The target is adenylyl cyclase CyaB from Staphylothermus, possibly a single domain of it.

Target sequence: MNEYVEVEGKYRVICDDINKISYFLKEKDFREEYRVVEKDIYYNHPCRDFSRTDEALRIRIRKYIGQGIRKTVLTYKGSRKVLGEGVKAREEIEVELNNWRKMNNILLCLGFQRVISFVKERIIYRKRDVEVTLDHVYGLGRFIEVETRNRSIIENIYSSLSECLEPVNKTYLELCLETQKCRDDFDDS

Starting minibinder sequence: GVRVSVRRLGRNSLVFRVILDDDEDDAGDIYIQVNNDGIDASKMTDEELEALAAKYARVAIELRAAR

Co-folded model of the target and the binder:
């Protein structure tokens, strides 16, 4: 894979008509590629407070709707390292799990504590090399992400839907921790 | 091979996700967040953005090698 740049935009959906975005995407010839439900479970270390060290440890359980396929991943996010004025770097390490419940039990036996968990539904739309993700984060609200190599496409989508979209500069974890409104009502079957 | 994706977190804030396509030593991705007043993402040309991406791809390679 050669070097090239993909550009992303992330927005909160602020309009009441939740179908406006999907109708817009359908009119623009985007096609639904797949749907998933994801449950994220975040853990804290028994002796190293991740809220102070700026680390994260997460199990993500992703279920592909209508396919009977489940993918589970353990992710570690390292502390942000300062590289210069206003520049920070962070490493992320992931490994796929074949039995997330056993991994959860291992972490609990080692003294890790579950801190927060939440569920989101995610619909992936695609047109050529443009990807649009519609998220419903339970308790938090609805969001879209646009990923493409062509920045003007993001600007066109935003301007076409500007009354419905508000840019977001925070992660779902950050928003969930700040609001305490995120829910994990999904049974992880 | 190196892939870089860029996300705008705000007017003066960008995040570069650097994916280092190493076979046996896939130790994860490196995320570099740039957050300062000298950046206005709405005014950057594609060439300027690509130059930053190339710069931070090199930084990510150096950080991985230093481990």
């Amino acid at each position: 894979m050669n070097e090239y740049v993909e550009v992303e935009g992330k927005y909160r959906v602020i309009c009441d008509d939740i179908n406006k975005i999907s109708y817009f995407l359908k009119e623009k010839d985007f096609r639904e590629e797949y749907r998933v439900v994801e449950k994220d479970i975040y853990y804290n270390h028994p002796c190293r407070d991740f809220s102070r060290t700026d680390e994260a440890l997460r199990i993500r359980i992703r279920k592909y709707i209508g396919q009977g396929i489940r993918k589970t991943v353990l992710t570690y996010k390292g502390s942000r390292k300062v590289l210069g004025e206003g520049v920070k770097a962070r490493e992320e390490i992931e490994v796929e799990l074949n039995n997330w419940r056993k991994m959860n039990n291992i972490l609990l036996c080692l003294g890790f504590q579950r801190v927060i968990s939440f569920v989101k539904e995610r619909i992936i739309y695609r047109k050529r090399d443009v990807e649009v993700t519609l998220d419903h984060v339970y308790g938090l609200g609805r969001f879209i992400e646009v990923e493409t190599r062509n920045r003007s496409i993001i600007e066109n989508i935003y301007s076409s839907l500007s009354e419905c979209l508000e840019p977001v500069n925070k992660t779902y974890l950050e928003l969930c921790l700040e609001t305490q409104k995120c829910r994990d009502d999904f049974d992880d079957s | 091979g190196v892939r870089v994706s860029v996300r705008r977190l705000g007017r003066n804030s960008l995040v570069f996700r650097v994916i280092l396509d190493d076979d046996e030593d896939d130790a994860g991705d490196i995320y570099i967040q740039v957050n300062n007043d000298g950046i206005d993402a709405s005014k950057m040309t594609d060439e300027e953005l690509e130059a930053l991406a190339a710069k931070y791809a090199r930084v990510a390679i150096e950080l991985r090698a230093a481990r």

All structures here are computed, and every statement about binding rests on a predicted score for the interface, not on a measurement.

## Trial 1: N35D

N35D leaves predicted binding unchanged, so the starting design remains the reference. Position 35, on the binder's third strand, forms a backbone hydrogen bond with target G86. Aspartate keeps that bond, which does not directly involve the side chain.

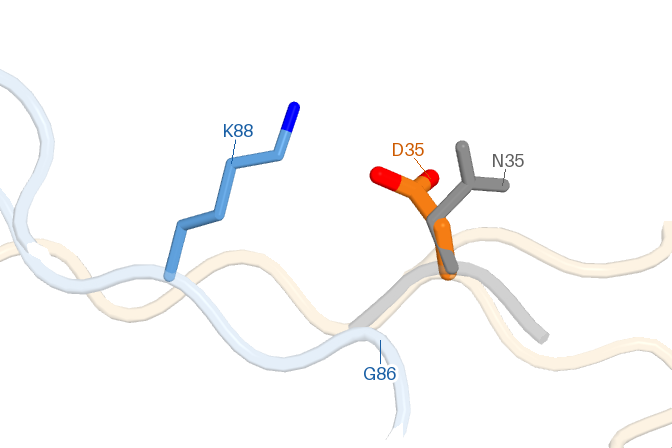
N35D near target G86 and K88, with the old side chain in gray, the new one in orange and target residues in blue. Each close-up shows one of several predicted models, with close polar atoms joined by dashes; a bond that most other predictions lack is treated as absent in the text.

## Trial 2: S5D and L9Q

With S5D and L9Q on the binder's first strand, predicted binding stays about level, and neither is kept. S5 rests against target E6, whereas D5 only grazes Y4. L9 lies against target N169, but Q9 finds no lasting partner. The backbone hydrogen bond from binder A41 to target R151 also goes. These contacts seem to count for little at this stage.

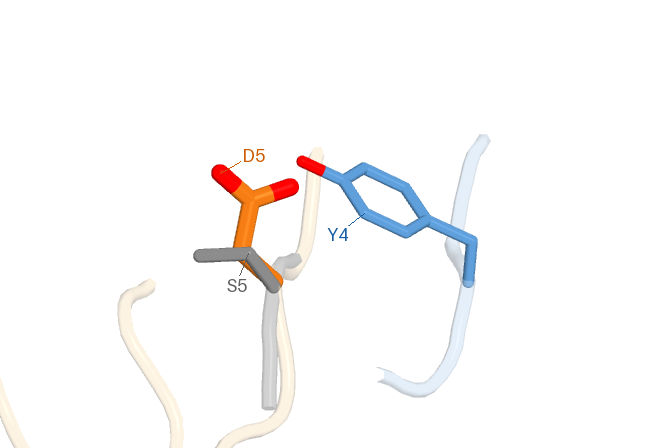
S5D beside target Y4, with the old binder overlaid on the new pose.

## Trial 3: Y31E

Y31E makes no real difference to the prediction and is not adopted. On the third strand, glutamate preserves the backbone hydrogen bond to target R90 and the contact with E92, and also leans on R90. It puts a negative charge near E92, while binder R17 gains a salt bridge to that same residue. The gains and the repulsion may cancel.

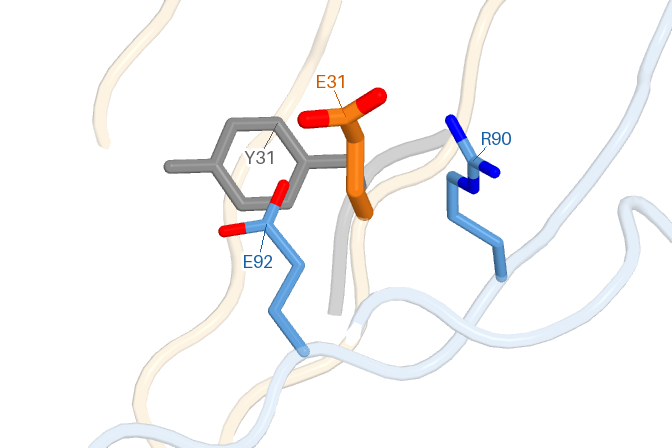
Y31E with target R90 and E92.

## Trial 4: V2K and Y31K

Together, V2K and Y31K are expected to reduce affinity, and the reference stands. Binder V2 only brushes the target's first residues, while Y31 pairs with target R90 and sits against E92. The variant has no reliable pose, so its contacts cannot be read. Lysine at 31 might be repelled by R90, but either mutation could be responsible.

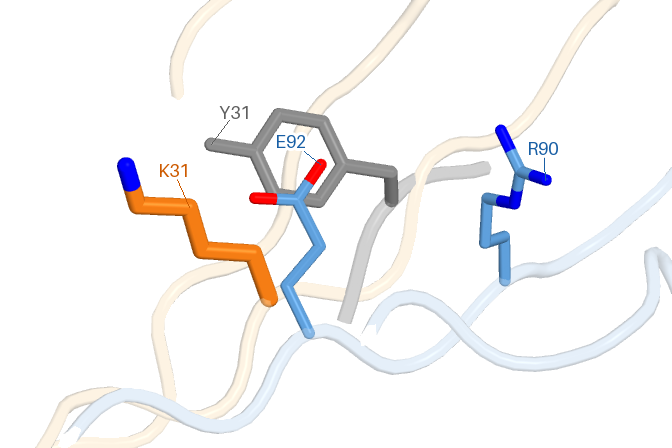
Y31K near target R90 and E92, with the variant overlaid on the earlier design's pose.

## Trial 5: R8K and A41I

Predicted binding is essentially unchanged by R8K and A41I, and both are dropped. On the binder's first strand, R8 has a backbone hydrogen bond to target E8, which K8 hardly reaches. In a binder loop, I41 retains alanine's backbone bond to target R151 and adds a hydrophobic contact with V7. The extra packing may offset the looser pairing, or both may be minor.

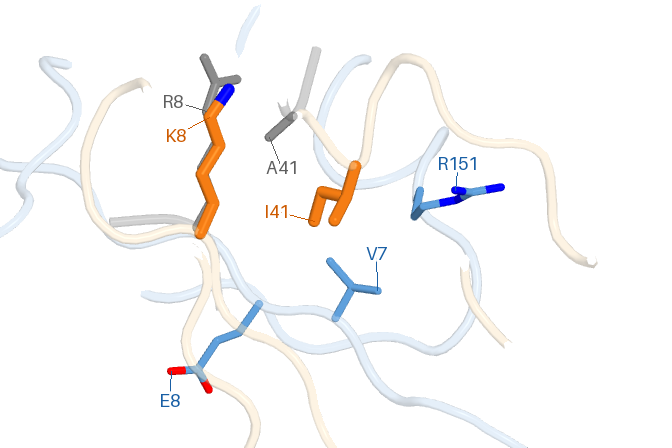
A41I and R8K with target V7, E8 and R151.

## Trial 6: R7E and N35V

The variant with R7E and N35V comes out behind in the prediction and is set aside. In the reference, R7 on the first strand lies against target E8, close to the positive K10, and N35 pairs with target G86. No dependable pose emerges for the variant. Replacing arginine with an acid beside E8 is a plausible cost, but this trial cannot separate the mutations.

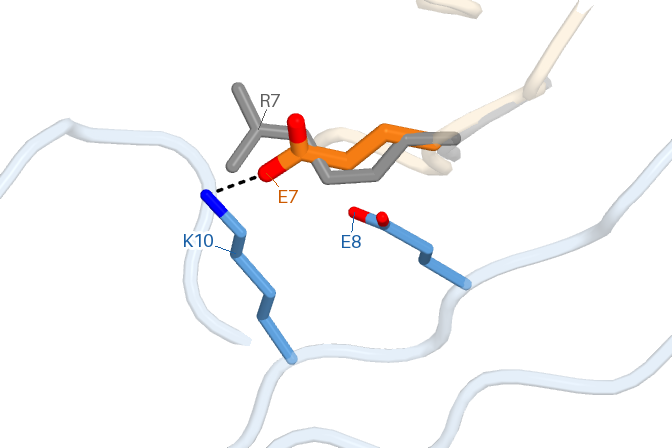
R7E with target E8 and K10.

## Trial 7: G28Y and Q33Y

G28Y and Q33Y improve predicted binding by a large margin, and this design becomes the reference. Both sit on the third strand. Glycine 28 has almost no contact with the target, whereas Y28 lies against target E91 and I93 and hydrogen-bonds to E91. Y33 keeps glutamine's backbone bond to target K88 and adds packing against R80 and K88. Aromatic rings suit the long aliphatic stems of such charged residues.

Binder A27 also gains a backbone bond to target E94, extending the strand pairing. Along the first strand, V6 shifts from target V5 to V7, L9 gains a backbone bond to N169, and R8 loses its bond to E8. Binder A41 releases target R151. The gain belongs to the two tyrosines jointly.

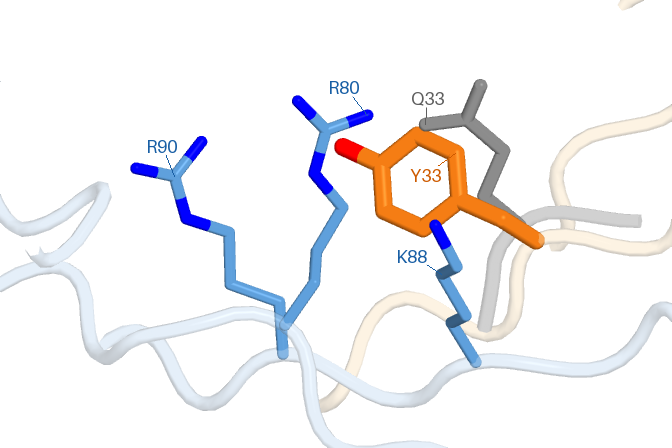
Q33Y with target R80, K88 and R90.

## Trial 8: R7E and Y33F

Combining R7E with Y33F is predicted to weaken binding sharply, so the reference is retained. Binder F33 keeps the tyrosine's contacts with target R80 and K88 and also reaches R90. E7 forms a salt bridge with target K10, but trades arginine's packing on E8 for a like-charge approach. Binder A53 loses contact with target V5. Repulsion from E8 may outweigh the new bridge, although the missing hydroxyl at 33 could also matter.

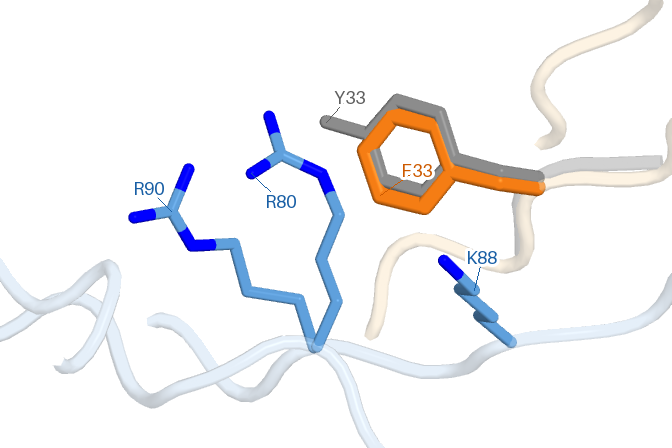
Y33F with target R80, K88 and R90.

## Trial 9: D29S

D29S is expected to enhance affinity and joins the two tyrosines in a new reference. On the third strand, D29 pairs through its backbone with target E92, holding two negative charges close together. Serine keeps the pairing and probably helps by removing the repulsion. Binder R17 now forms a salt bridge with E92, and binder D25 and D26 make contact with target E96.

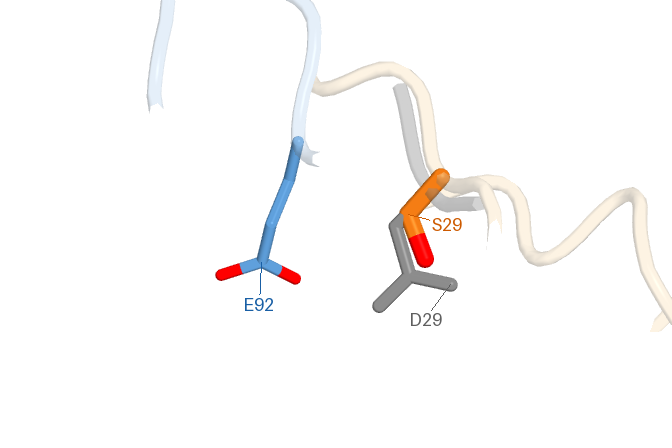
D29S opposite target E92.

## Trial 10: D26E and I30N

D26E with I30N is far inferior by the score, and neither goes forward. Binder D26, at the start of the third strand, touches target V95 and hydrogen-bonds to the backbone of E96. I30 scarcely meets the target. The variant cannot be placed with confidence. A longer acid may miss the E96 backbone, or asparagine may support the strand less well than isoleucine, but both ideas are conjecture.

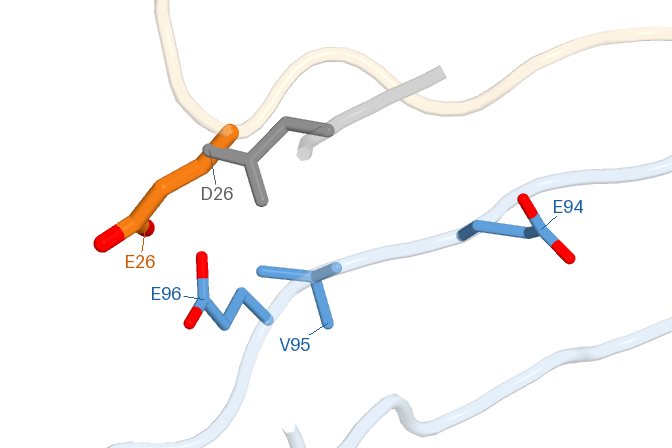
D26E near target E94, V95 and E96, with the variant overlaid on the earlier design's pose.

## Trial 11: Y33Q

Y33Q, a return to the starting residue, reduces predicted binding, so tyrosine stays. The backbone bond to target K88 survives, but the ring's packing against R80, K88 and R90 disappears. Binder I32 and Y56 also lose their contacts with target A89 and V87, respectively. This single mutation shows that Y33 contributes in its own right, probably by covering the basic patch and holding its neighbors close to the target.

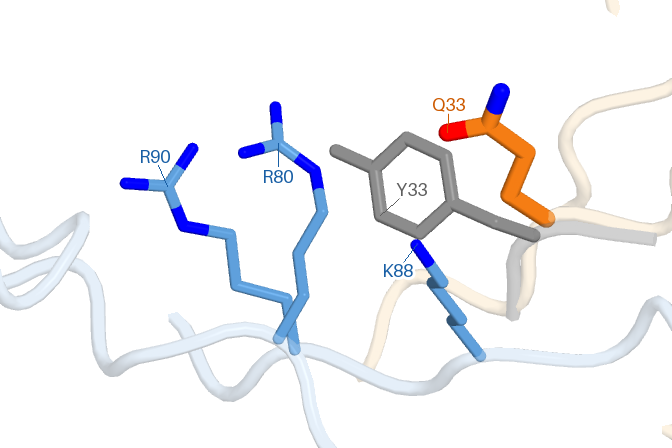
Y33Q with target R80, K88 and R90.

## Trial 12: E24D and N35F

With E24D and N35F, the design falls behind in the prediction, and the reference holds. Binder E24, in a loop, only skims target K71, and D24 has no stable partner. F35 keeps the backbone bond to target G86 but adds no packing. Although binder R58 gains a contact with target M1, binder I32 loses A89, and V34 and Y56 lose V87. The bulky ring may disturb this end of the strand, though it is not tested alone.

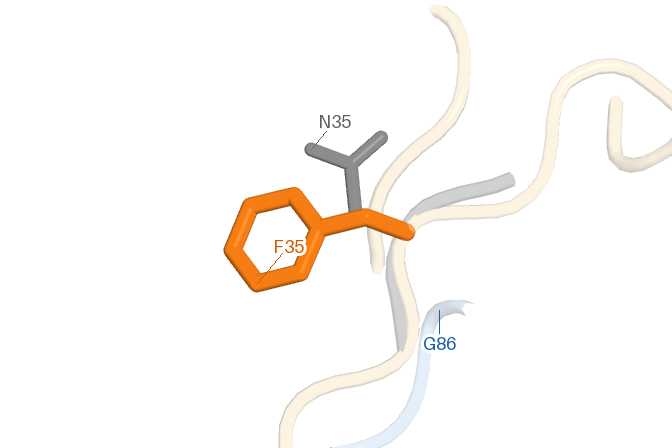
N35F beside target G86.

## Trial 13: V2R and R3K

V2R and R3K are predicted to strengthen binding, and both enter the reference. They lie at the start of the first strand. Where V2 barely reaches the target, R2 forms backbone hydrogen bonds with target N2 and Y4. K3 keeps arginine's contact with Y4 and adds salt bridges to target E6 and E147.

Binder V4 and A57 now rest on target E3, and S5 leaves E6 and hydrogen-bonds to E147. At the other strand, binder D25 and D26 give up contacts with target E96. Longer strand pairing and a well-placed positive charge probably explain the gain, which cannot be assigned to either mutation alone.

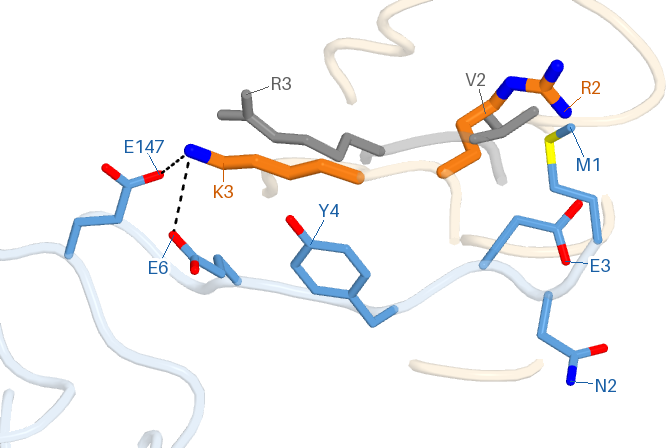
V2R and R3K with target M1, N2, E3, Y4, E6 and E147.

## Trial 14: I32Y

Predicted binding drops steeply with I32Y, which is discarded. Binder I32 only lightly touches target V87, K88 and A89. Tyrosine does settle against V87, but the third strand slips by two residues: binder A27 pairs with target E92 instead of E94, and S29 with R90 instead of E92. Binder D25 loses its backbone bond to target E96, and R7 its packing on K10. The ring is probably too large for the original alignment.

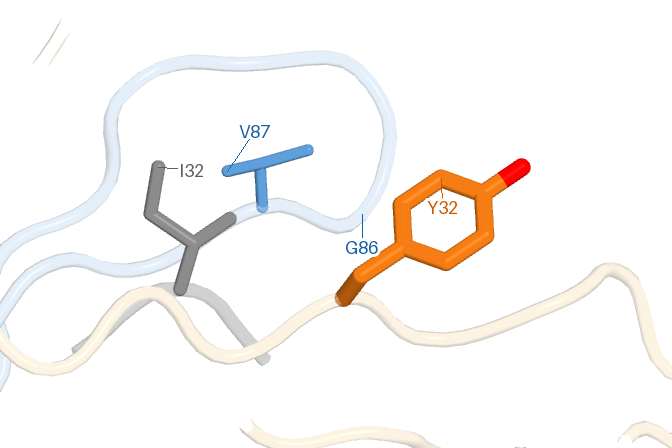
I32Y near target G86 and V87, with the old binder overlaid on the new pose.

## Trial 15: R7E

R7E alone is expected to reduce affinity greatly, and arginine is kept. Binder R7 lies against target E8 and K10, despite sharing a charge with K10. E7 loses that packing and sits near the negative E8, which binder S5 also stops touching. The mutation is therefore costly by itself, consistent with trials 6 and 8. The acidic E8 appears to matter more here than K10 does.

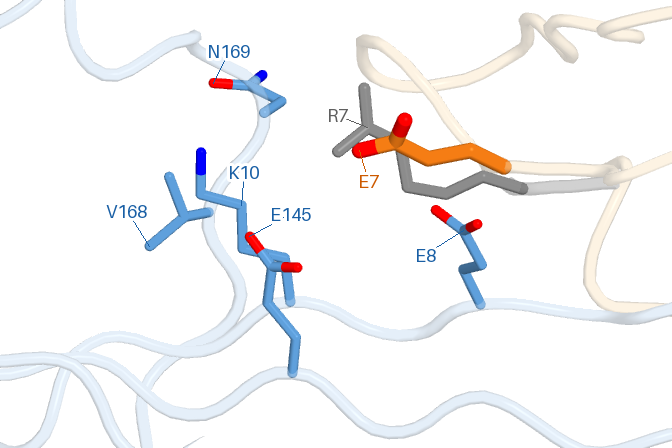
R7E with target E8, K10, E145, V168 and N169.

## Trial 16: L9F and V59I

The design carrying L9F and V59I is inferior by the score and does not replace the reference. Binder F9 leans on target N169 but lacks leucine's backbone hydrogen bond to it, and binder R7 loses its packing on target K10. In the binder's helix, I59 stays as marginal to target L83 as valine is. A disturbed end of the first strand could explain the loss, though V59I cannot be excluded.

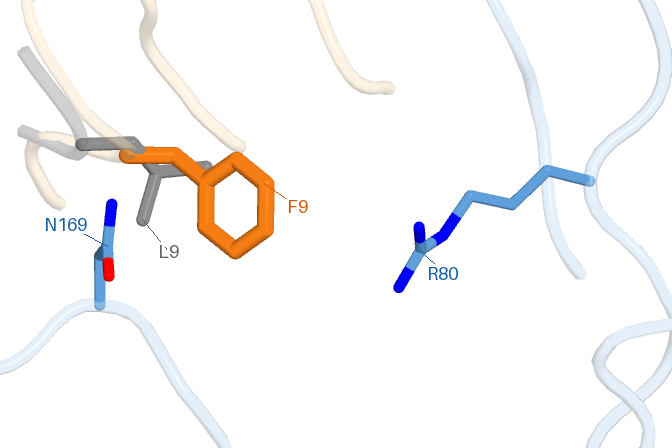
L9F with target R80 and N169.

## Final design

The best design overall comes from trial 13. It carries V2R, R3K, G28Y, D29S and Q33Y, ranks far above the start in predicted binding, and has a confidently modelled interface.

Final sequence: GRKVSVRRLGRNSLVFRVILDDDEDDAYSIYIYVNNDGIDASKMTDEELEALAAKYARVAIELRAAR

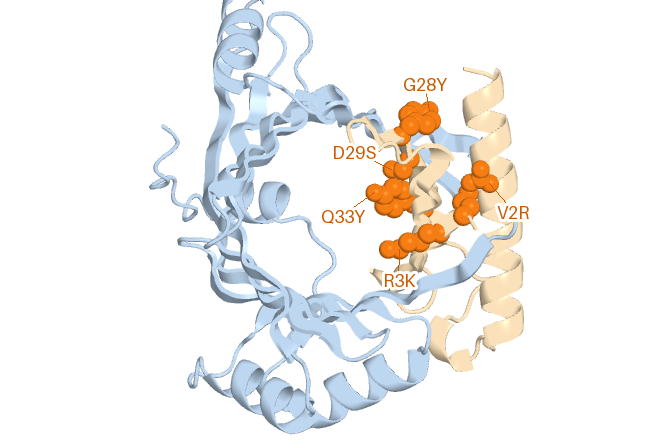
The final complex, with the target in pale blue, the binder in pale orange and side chains that differ from the start as orange spheres.

## What the target wants

The predictions favor a binder that pairs backbone to backbone with two stretches of the target: the first strand along target N2 to E8, and the third along G86 to E94. Binder D46 and R67 add salt bridges to target R151 and E91, and L63 rests on L83, though these positions are untested.

On the first strand, the predictions favor positive side chains. R2 and K3 help as a pair, with K3 reaching target E6 and E147, and R7 is much preferred to glutamate beside target E8. On the third strand, they favor an aromatic ring at 33 over target R80 and K88, and a small neutral residue at 29 opposite E92. Tyrosine at 28, against target E91 and I93, belongs to the large gain in trial 7 but is never tested separately.

The clearest things to avoid are an acid at 7 or 29, losing the ring at 33, and a large ring at 32. Acids are tolerated at 31 and 35, so charge has to be judged site by site. Phenylalanine at 9 or 35, and D26E with I30N, are suspect, but appear only in double mutants. A new contact is unlikely to improve the prediction if it costs the strands their alignment.